The starting design was a nanobody (VHH) of 121 residues that had no well-defined position when modelled with its target, an ABM domain-containing protein from Bacteroidota. All structures and effects described here came from a structure prediction model, and real binding may differ.

Target sequence: MIIRIVKMGFLPDQIDAFLENFEQNKEKIRNFEGCSHLKLLRDTHQTNQFFTYSHWESEEHLNNYRNSALFKGVWANTKNKFSQRPEAWSVIEA

Starting nanobody: QVQLQESGGGLVQAGGSLRLSCTTSGFLSSDDELSWFRQAPGEEREFVGAIDWDGDDTDYADSVKGRFTISRDNAKNTFYLQMNSLKTEDTAVYYCARFNFRATGSDAFVWGQGTQVTVSS

Co-folded model of the target and the binder:
Amino acid sequence: MIIRIVKMGFLPDQIDAFLENFEQNKEKIRNFEGCSHLKLLRDTHQTNQFFTYSHWESEEHLNNYRNSALFKGVWANTKNKFSQRPEAWSVIEA
Amino acid sequence: QVQLQESGGGLVQAGGSLRLSCTTSGFLSSDDELSWFRQAPGEEREFVGAIDWDGDDTDYADSVKGRFTISRDNAKNTFYLQMNSLKTEDTAVYYCARFNFRATGSDAFVWGQGTQVTVSS
């Protein structure tokens, strides 16, 4: 099982649009083959900074998602809202 | 660590054209999405456009559609922003950026140093 963490920082006036887009897509992502958990987290101090936290059965399942039409659509509607460099990690429980 | 370097910025008259280049320190692959952002004085950095690995999917901010074109030369590890019909509001520092869908940590998304574009009337 792979834990995928993505850190994103947004233009302040784009946050509501981002949250709406996430809400519209979260169940589609959660139900994608190999996904078993999905949460959106928000930094308590830098309130324009968010994290997605998801579980994937394998790196291959995560790569299938990243190559999918679902991901391409979600990413296109997300990347144009960034004000900060996103960062991403694929990790396992230590 | 991948590094990006912009070039081609400068002073240009309104209505003119300019081509920016972005060179990477490593090979571009199908895992790389390339994009341009810009930041005007006193403003936050904003999206300009993006191109995927094979060059078939491009996406542009509404303010530049029809005027700006992104292209890539994978053999030279370089991608370009062709800016036509420039307006004074296009004055900004332009940054190229690379997102790698397989990379982790700070190597997942990399900004360049930026190149100044100034459009005079």
């Amino acid at each position: 099982m792979i834990i995928r963490i993505v850190k994103m920082g947004f233009l302040p006036d784009q946050i509501d649009a981002f949250l709406e887009n996430f809400e519209q897509n979260k169940e589609k992502i959660r139900n994608f083959e190999g996904c078993s958990h999905l949460k959106l987290l928000r930094d308590t101090h830098q309130t324009n900074q968010f994290f997605t936290y998801s579980h994937w059965e394998s790196e291959e399942h995560l790569n299938n998602y990243r190559n999918s039409a679902l991901f391409k659509g979600v990413w296109a509607n997300t990347k144009n809202k960034f004000s900060q460099r996103p960062e991403a990690w694929s990790v396992i429980e230590a | 660590q991948v590094q990006l370097q912009e070039s081609g910025g400068g002073l240009v008259q309104a209505g003119g054209s300019l081509r920016l280049s972005c060179t990477t320190s490593g090979f571009l692959s199908s895992d790389d999405e390339l994009s341009w952002f810009r930041q005007a004085p006193g403003e936050e950095r904003e999206f300009v456009g993006a191109i995927d690995w094979d060059g078939d999917d491009t996406d542009y901010a509404d303010s530049v559609k029809g005027r700006f074109t992104i292209s890539r030369d994978n053999a030279k590890n370089t991608f370009y922003l062709q800016m036509n019909s420039l307006k004074t509001e296009d004055t900004a520092v332009y940054y190229c950026a690379r997102f790698n869908f397989r990379a982790t940590g700070s190597d997942a998304f990399v900004w360049g140093q930026g190149t100044q574009v100034t459009v005079s009337s």

Residues are numbered sequentially along each chain, not by an antibody scheme. All mutations were in the nanobody, whose variable loops are CDR1, CDR2 and CDR3.

## Mutant 1: R102Y

R102 in CDR3, which had no assignable contacts in the starting design, was replaced by tyrosine. Predicted binding was greatly improved, and the mutation was carried forward. The nanobody now took a defined position, with its Y102 against target R66. A tyrosine ring can lie along an arginine side chain, whereas a second arginine brings a like charge, which may explain the gain.

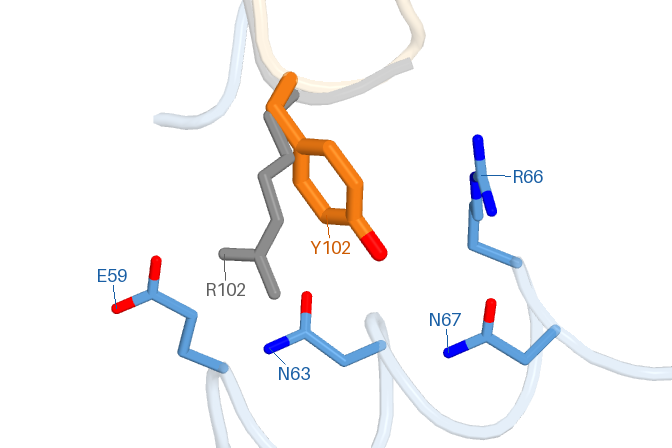
R102Y with target E59, N63, R66 and N67; close-ups show the old side chain in gray, the new one in orange and target residues in blue. Dashes in these pictures mark polar contacts in a single prediction; the text follows the consensus of the predictions, so the two can differ.

## Mutant 2: F101P

Proline replaced the neighbouring F101, which rested against target R4, L62, R66 and F71 and made a hydrogen bond from its backbone to R4. The mutation was predicted to be strongly deleterious and was discarded. The nanobody could no longer be placed reliably, probably because the small proline ring could not cover the nonpolar surface offered by leucine, phenylalanine and the arginine stems.

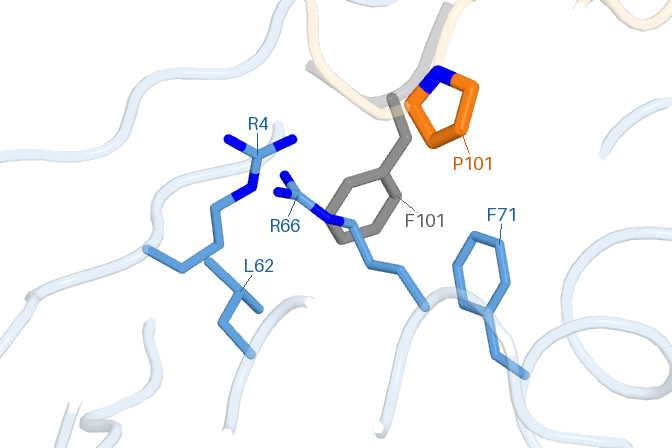
F101P with target R4, L62, R66 and F71.

## Mutant 3: G105K

G105 in CDR3, whose backbone was hydrogen-bonded to the backbone of A88 in a target strand, became lysine. Predicted affinity was much lower than for the best design so far, so glycine stayed. No dependable arrangement of the complex remained. Close backbone pairing may leave no room for a side chain, or may need a loop conformation that only glycine adopts easily.

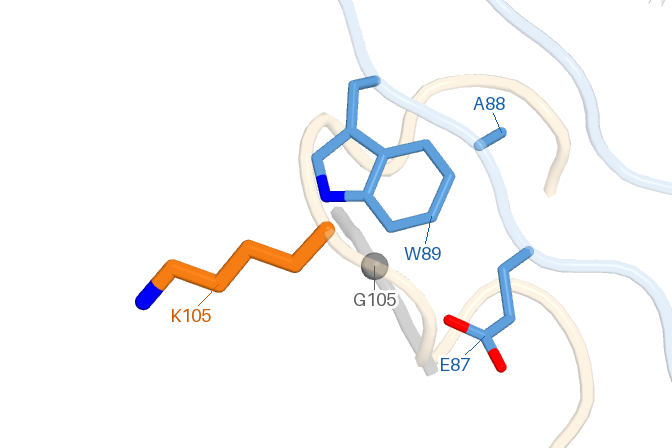
G105K laid onto the earlier design's pose, with target E87, A88 and W89.

## Mutant 4: A108V

Valine was substituted for A108, a CDR3 residue that only grazed target P86 and A88. The change was predicted to be about neutral and was not kept. V108 sat more firmly against target A88, but its short, branched side chain apparently buried too little extra surface to matter.

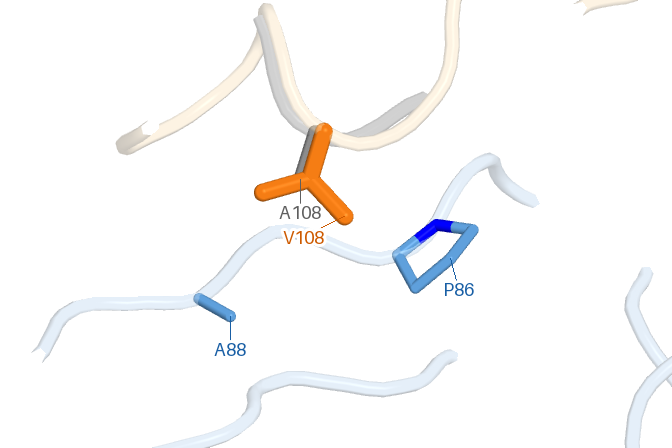
A108V beside target P86 and A88.

## Mutant 5: Y102F

This mutation removed the hydroxyl from Y102, the CDR3 residue lying against target R66. Predicted binding was sharply reduced, and tyrosine was retained. The complex lost its defined geometry, suggesting that an aromatic ring alone was insufficient. The hydroxyl may suit the polar surroundings of target N63, R66 and N67, although Y102 had shown no hydrogen bond to the target that would explain so large an effect.

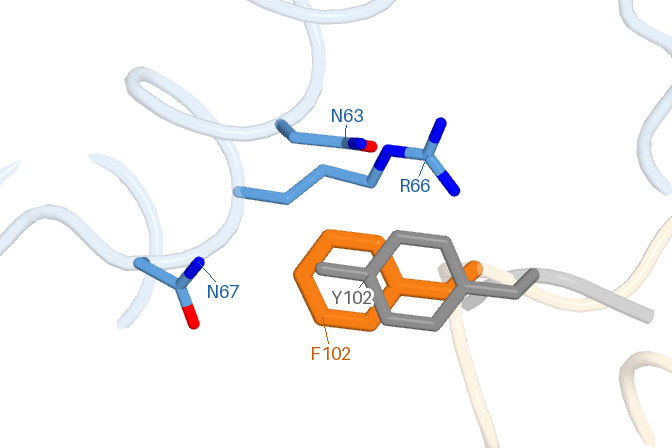
Y102F with target N63, R66 and N67.

## Mutant 6: D52S

D52 in CDR2 had no persistent contact with the target and was changed to serine. The mutant had lower predicted affinity and was dropped. S52 also stayed clear of the target, while nanobody F99 lost its contact with target F71. The aspartate may therefore have acted indirectly, by helping to position the binding loops.

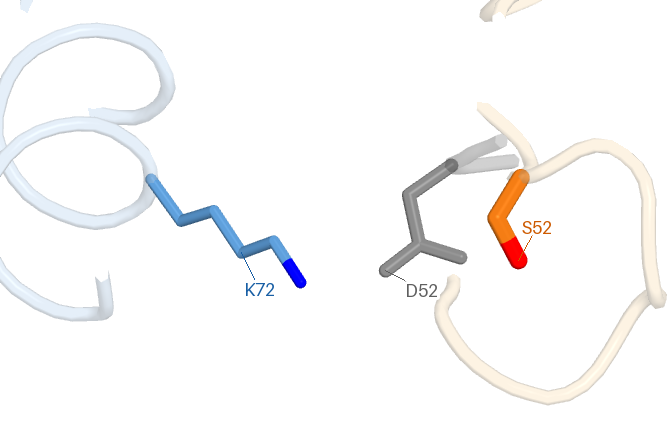
D52S shown with target K72.

## Mutant 7: F101W

Tryptophan took the place of F101, enlarging the CDR3 ring that met target R4, L62, R66 and F71. A large fall in predicted affinity followed, and the mutation was rejected. The model found no reliable placement for this mutant. Since aromatic character was preserved, the likely problem was the fit of the larger indole ring.

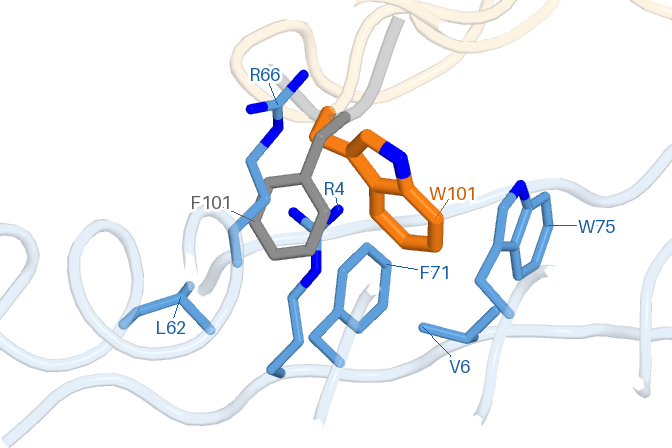
F101W among target R4, V6, L62, R66, F71 and W75.

## Mutant 8: F101I

Isoleucine was next put at position 101, exchanging the ring against target R4, L62, R66 and F71 for a branched aliphatic group. This was predicted to be highly deleterious, so F101 remained. The nanobody's position again became uncertain. Together with the proline and tryptophan mutants, this suggested that the site needed the size and flat shape of phenylalanine as well as its hydrophobicity.

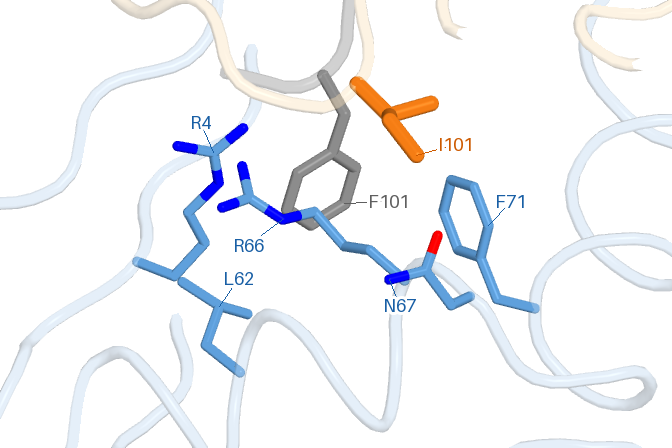
F101I with target R4, L62, R66, N67 and F71.

## Mutant 9: A108F

A108 in CDR3, with its marginal contacts to target P86 and A88, was replaced by phenylalanine. The mutation was predicted to be beneficial, making R102Y+A108F the best design so far. F108 lay across target V6, P86, E87 and A88, although nanobody S106 eased away from target E87. The ring probably reached nonpolar surface on the target strands, notably V6, that alanine and valine were too short to cover.

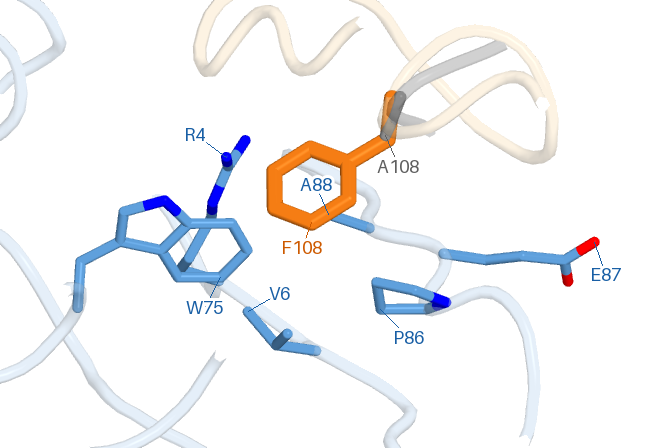
A108F with target R4, V6, W75, P86, E87 and A88.

## Mutant 10: F108H

Histidine replaced the new F108, which covered target V6, P86, E87 and A88. Predicted binding was reduced, and phenylalanine was kept. H108 still met target P86, E87 and A88 but no longer V6, and a new hydrogen bond from nanobody Y102 to target N63 did not make up the difference. The smaller, more polar ring was presumably a poorer partner for valine, supporting the importance of that contact.

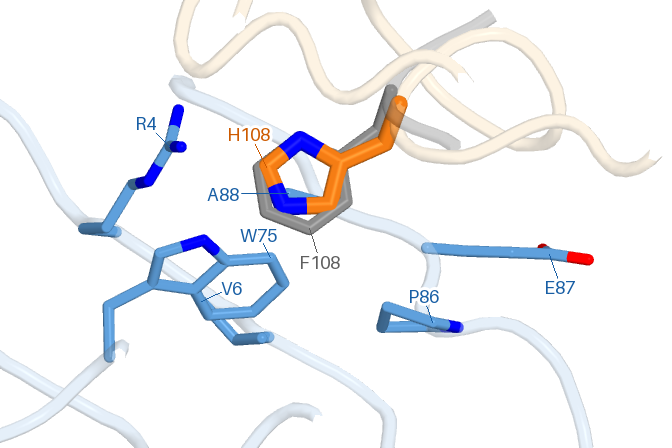
F108H with target R4, V6, W75, P86, E87 and A88.

## Mutant 11: F109M

F109 in CDR3, in contact with target W75, R85 and P86, became methionine. Predicted affinity was higher, and R102Y+A108F+F109M became the best design so far. M109 kept the contacts with target W75 and P86 and exchanged R85 for F82, while the backbone of nanobody S106 lost a hydrogen bond to target R85. The flexible methionine may have fitted between the target's rings better than a rigid phenyl group, and its sulfur suits aromatic neighbours.

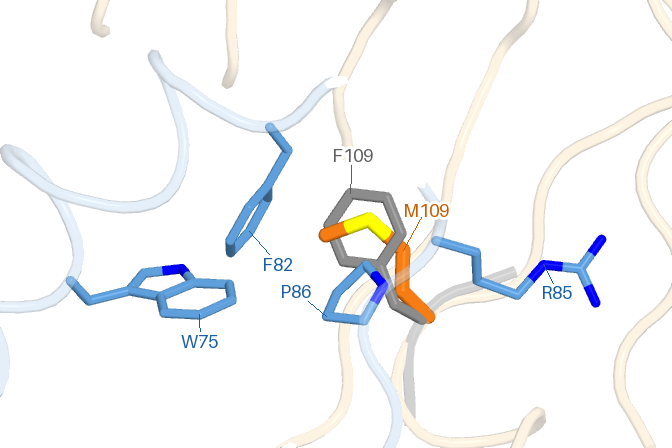
F109M among target W75, F82, R85 and P86.

## Mutant 12: G105L

Leucine was introduced at G105, where the CDR3 backbone paired with that of target A88. Predicted binding was greatly reduced, and the mutation was not adopted. The nanobody had no settled position on the target. A hydrophobic side chain had thus fared like the charged lysine, pointing to crowding or backbone geometry as the likely cause.

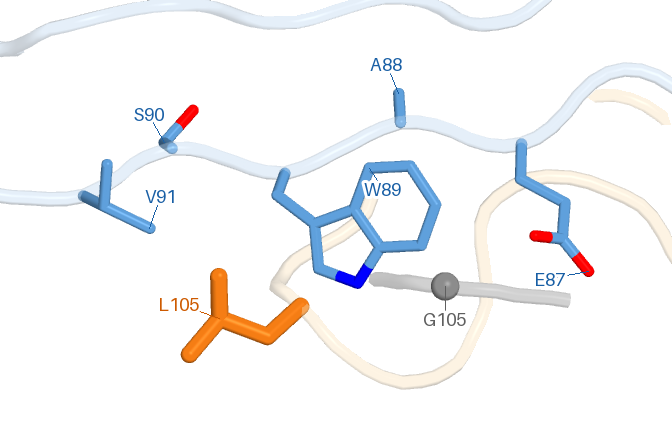
G105L laid onto the earlier design's pose, with target E87, A88, W89, S90 and V91.

## Mutant 13: E33K

E33 in CDR1 was changed to lysine. The glutamate had faced a target helix, hydrogen-bonding to W75 and lying against K79 in a salt bridge. The charge reversal was predicted to be strongly deleterious and was discarded. No clear binding mode survived. Lysine cannot accept a hydrogen bond from tryptophan in its charged form, and it was probably repelled by target K79.

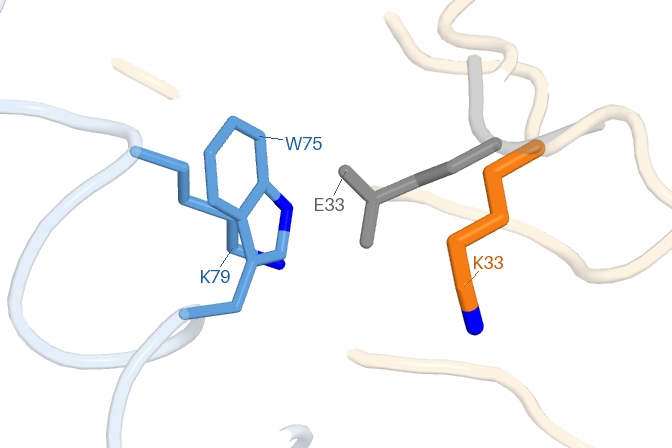
E33K with target W75 and K79.

## Mutant 14: S106L

S106 in CDR3, which only brushed target R85 and E87, was replaced by leucine. Predicted affinity was lower, so serine stayed. L106 made closer contact with both residues and a hydrogen bond from its backbone to target R85, but W53 in the nanobody's CDR2 lost contact with target R66. Accommodating leucine may have shifted the nanobody, costing more elsewhere than it gained locally.

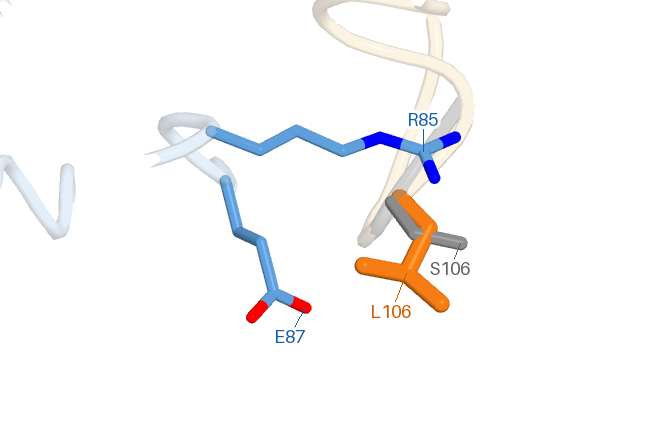
S106L beside target R85 and E87.

## Mutant 15: D57E

D57, a CDR2 residue without a lasting target contact, was lengthened to glutamate. Predicted binding was essentially unchanged, and the mutation was not carried forward. E57 did not engage the target either, consistent with a change that preserved charge outside the contact surface.

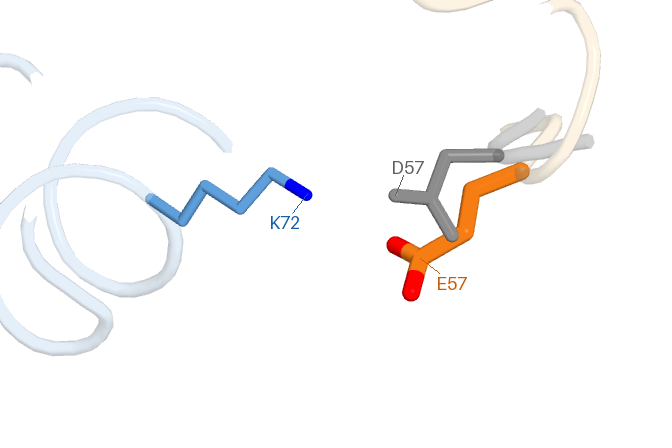
D57E shown with target K72.

## Mutant 16: F101P

Proline was tried again at position 101, now in the design that also carried A108F+F109M. Here F101 still touched target R4, L62, R66 and F71, with its backbone hydrogen-bonded to R4. The mutation was predicted to be deleterious and was not kept.

This time the complex remained defined. P101 touched target F71 and formed hydrogen bonds through its backbone to target R4 and R66, while nanobody T104 gained one to the backbone of target A88. However, the ring's contacts with target R4, L62 and R66 were gone, as was that of nanobody W53 with target R66. The mutations at 108 and 109 may together have held the nanobody in place, but the added hydrogen bonds apparently could not replace the phenyl ring.

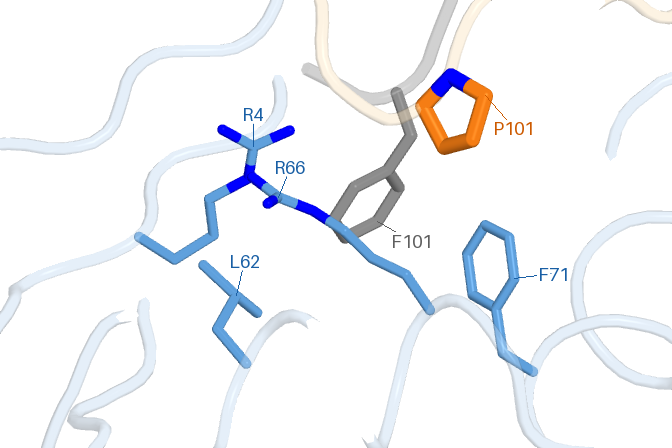
F101P with target R4, L62, R66 and F71.

## Mutant 17: E33Y

Tyrosine replaced E33, the CDR1 residue that formed a hydrogen bond with target W75 and a salt bridge with target K79. This mutant had much lower predicted affinity, and glutamate was retained. Its placement on the target was unresolved. Because an uncharged residue had now fared like lysine, loss of the carboxylate was the simplest shared explanation, though the ring's bulk may have contributed.

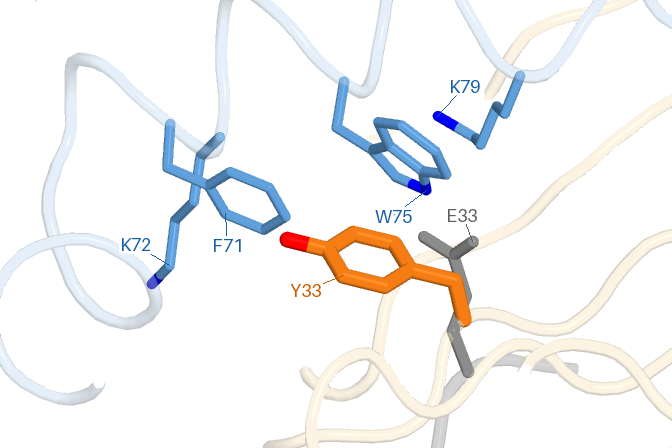
E33Y with target F71, K72, W75 and K79.

## Mutant 18: T104W

T104 in CDR3, in light contact with target A88 and W89, became tryptophan. Predicted binding was reduced, and the mutation was dropped. W104 only skimmed target A88, and nanobody W53 lost its contact with target R66. The large ring seemed to find no surface to cover and may instead have disturbed the nanobody's seating.

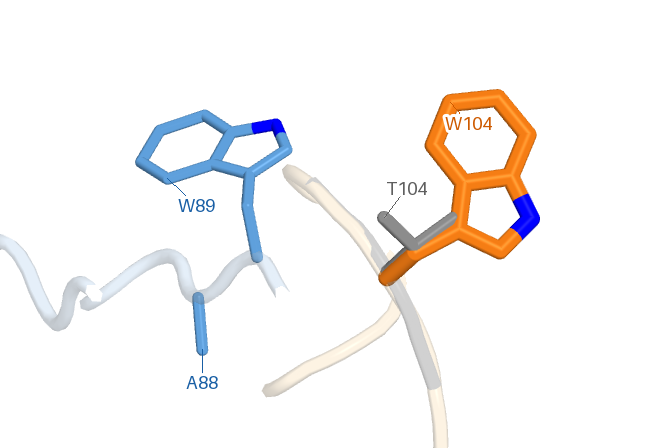
T104W beside target A88 and W89.

## The final design and what the predictions favored

The best design overall was R102Y+A108F+F109M, which had a well-defined modelled interface and much higher predicted affinity than the starting nanobody.

Final nanobody: QVQLQESGGGLVQAGGSLRLSCTTSGFLSSDDELSWFRQAPGEEREFVGAIDWDGDDTDYADSVKGRFTISRDNAKNTFYLQMNSLKTEDTAVYYCARFNFYATGSDFMVWGQGTQVTVSS

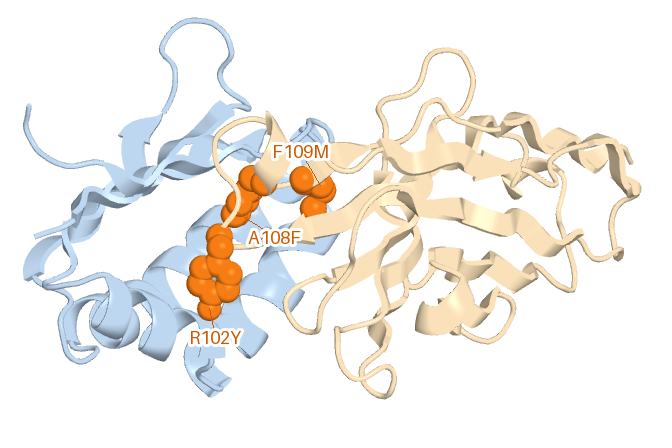
The final complex, with the target in pale blue, the nanobody in pale orange and the side chains of R102Y+A108F+F109M as orange spheres.

CDR3 carried much of the interface. The predictions favored phenylalanine at 101 against target R4, L62, R66 and F71, tyrosine with its hydroxyl at 102 against target N63 and R66, and glycine at 105 for backbone pairing with target A88. They also favored a large nonpolar ring at 108, reaching target V6 and, in the final complex, W75, and a flexible hydrophobic side chain at 109 among target W75, F82 and P86. In CDR1, they favored an acidic residue at 33 facing target W75 and K79.

Other contacts were never tested by mutation, so their importance remained unknown. Nanobody D59 formed a salt bridge with target K79, nanobody W53 met target R66, and nanobody F99 lay against target F71 and W75. From the framework, F37 touched target F82, E44 target L11 and S83, F47 target K79 and N80, and W111 target Q84 and R85.

The predictions disfavored reshaping the ring at 101, removing the hydroxyl at 102, adding a large side chain at 105, using a smaller polar ring at 108, and giving up the acid at 33 or even at 52, which had no lasting target contact. Added bulk was disfavored at 104 and 106, where it coincided with a lost contact elsewhere, and favored at 108, where it could reach nonpolar target surface.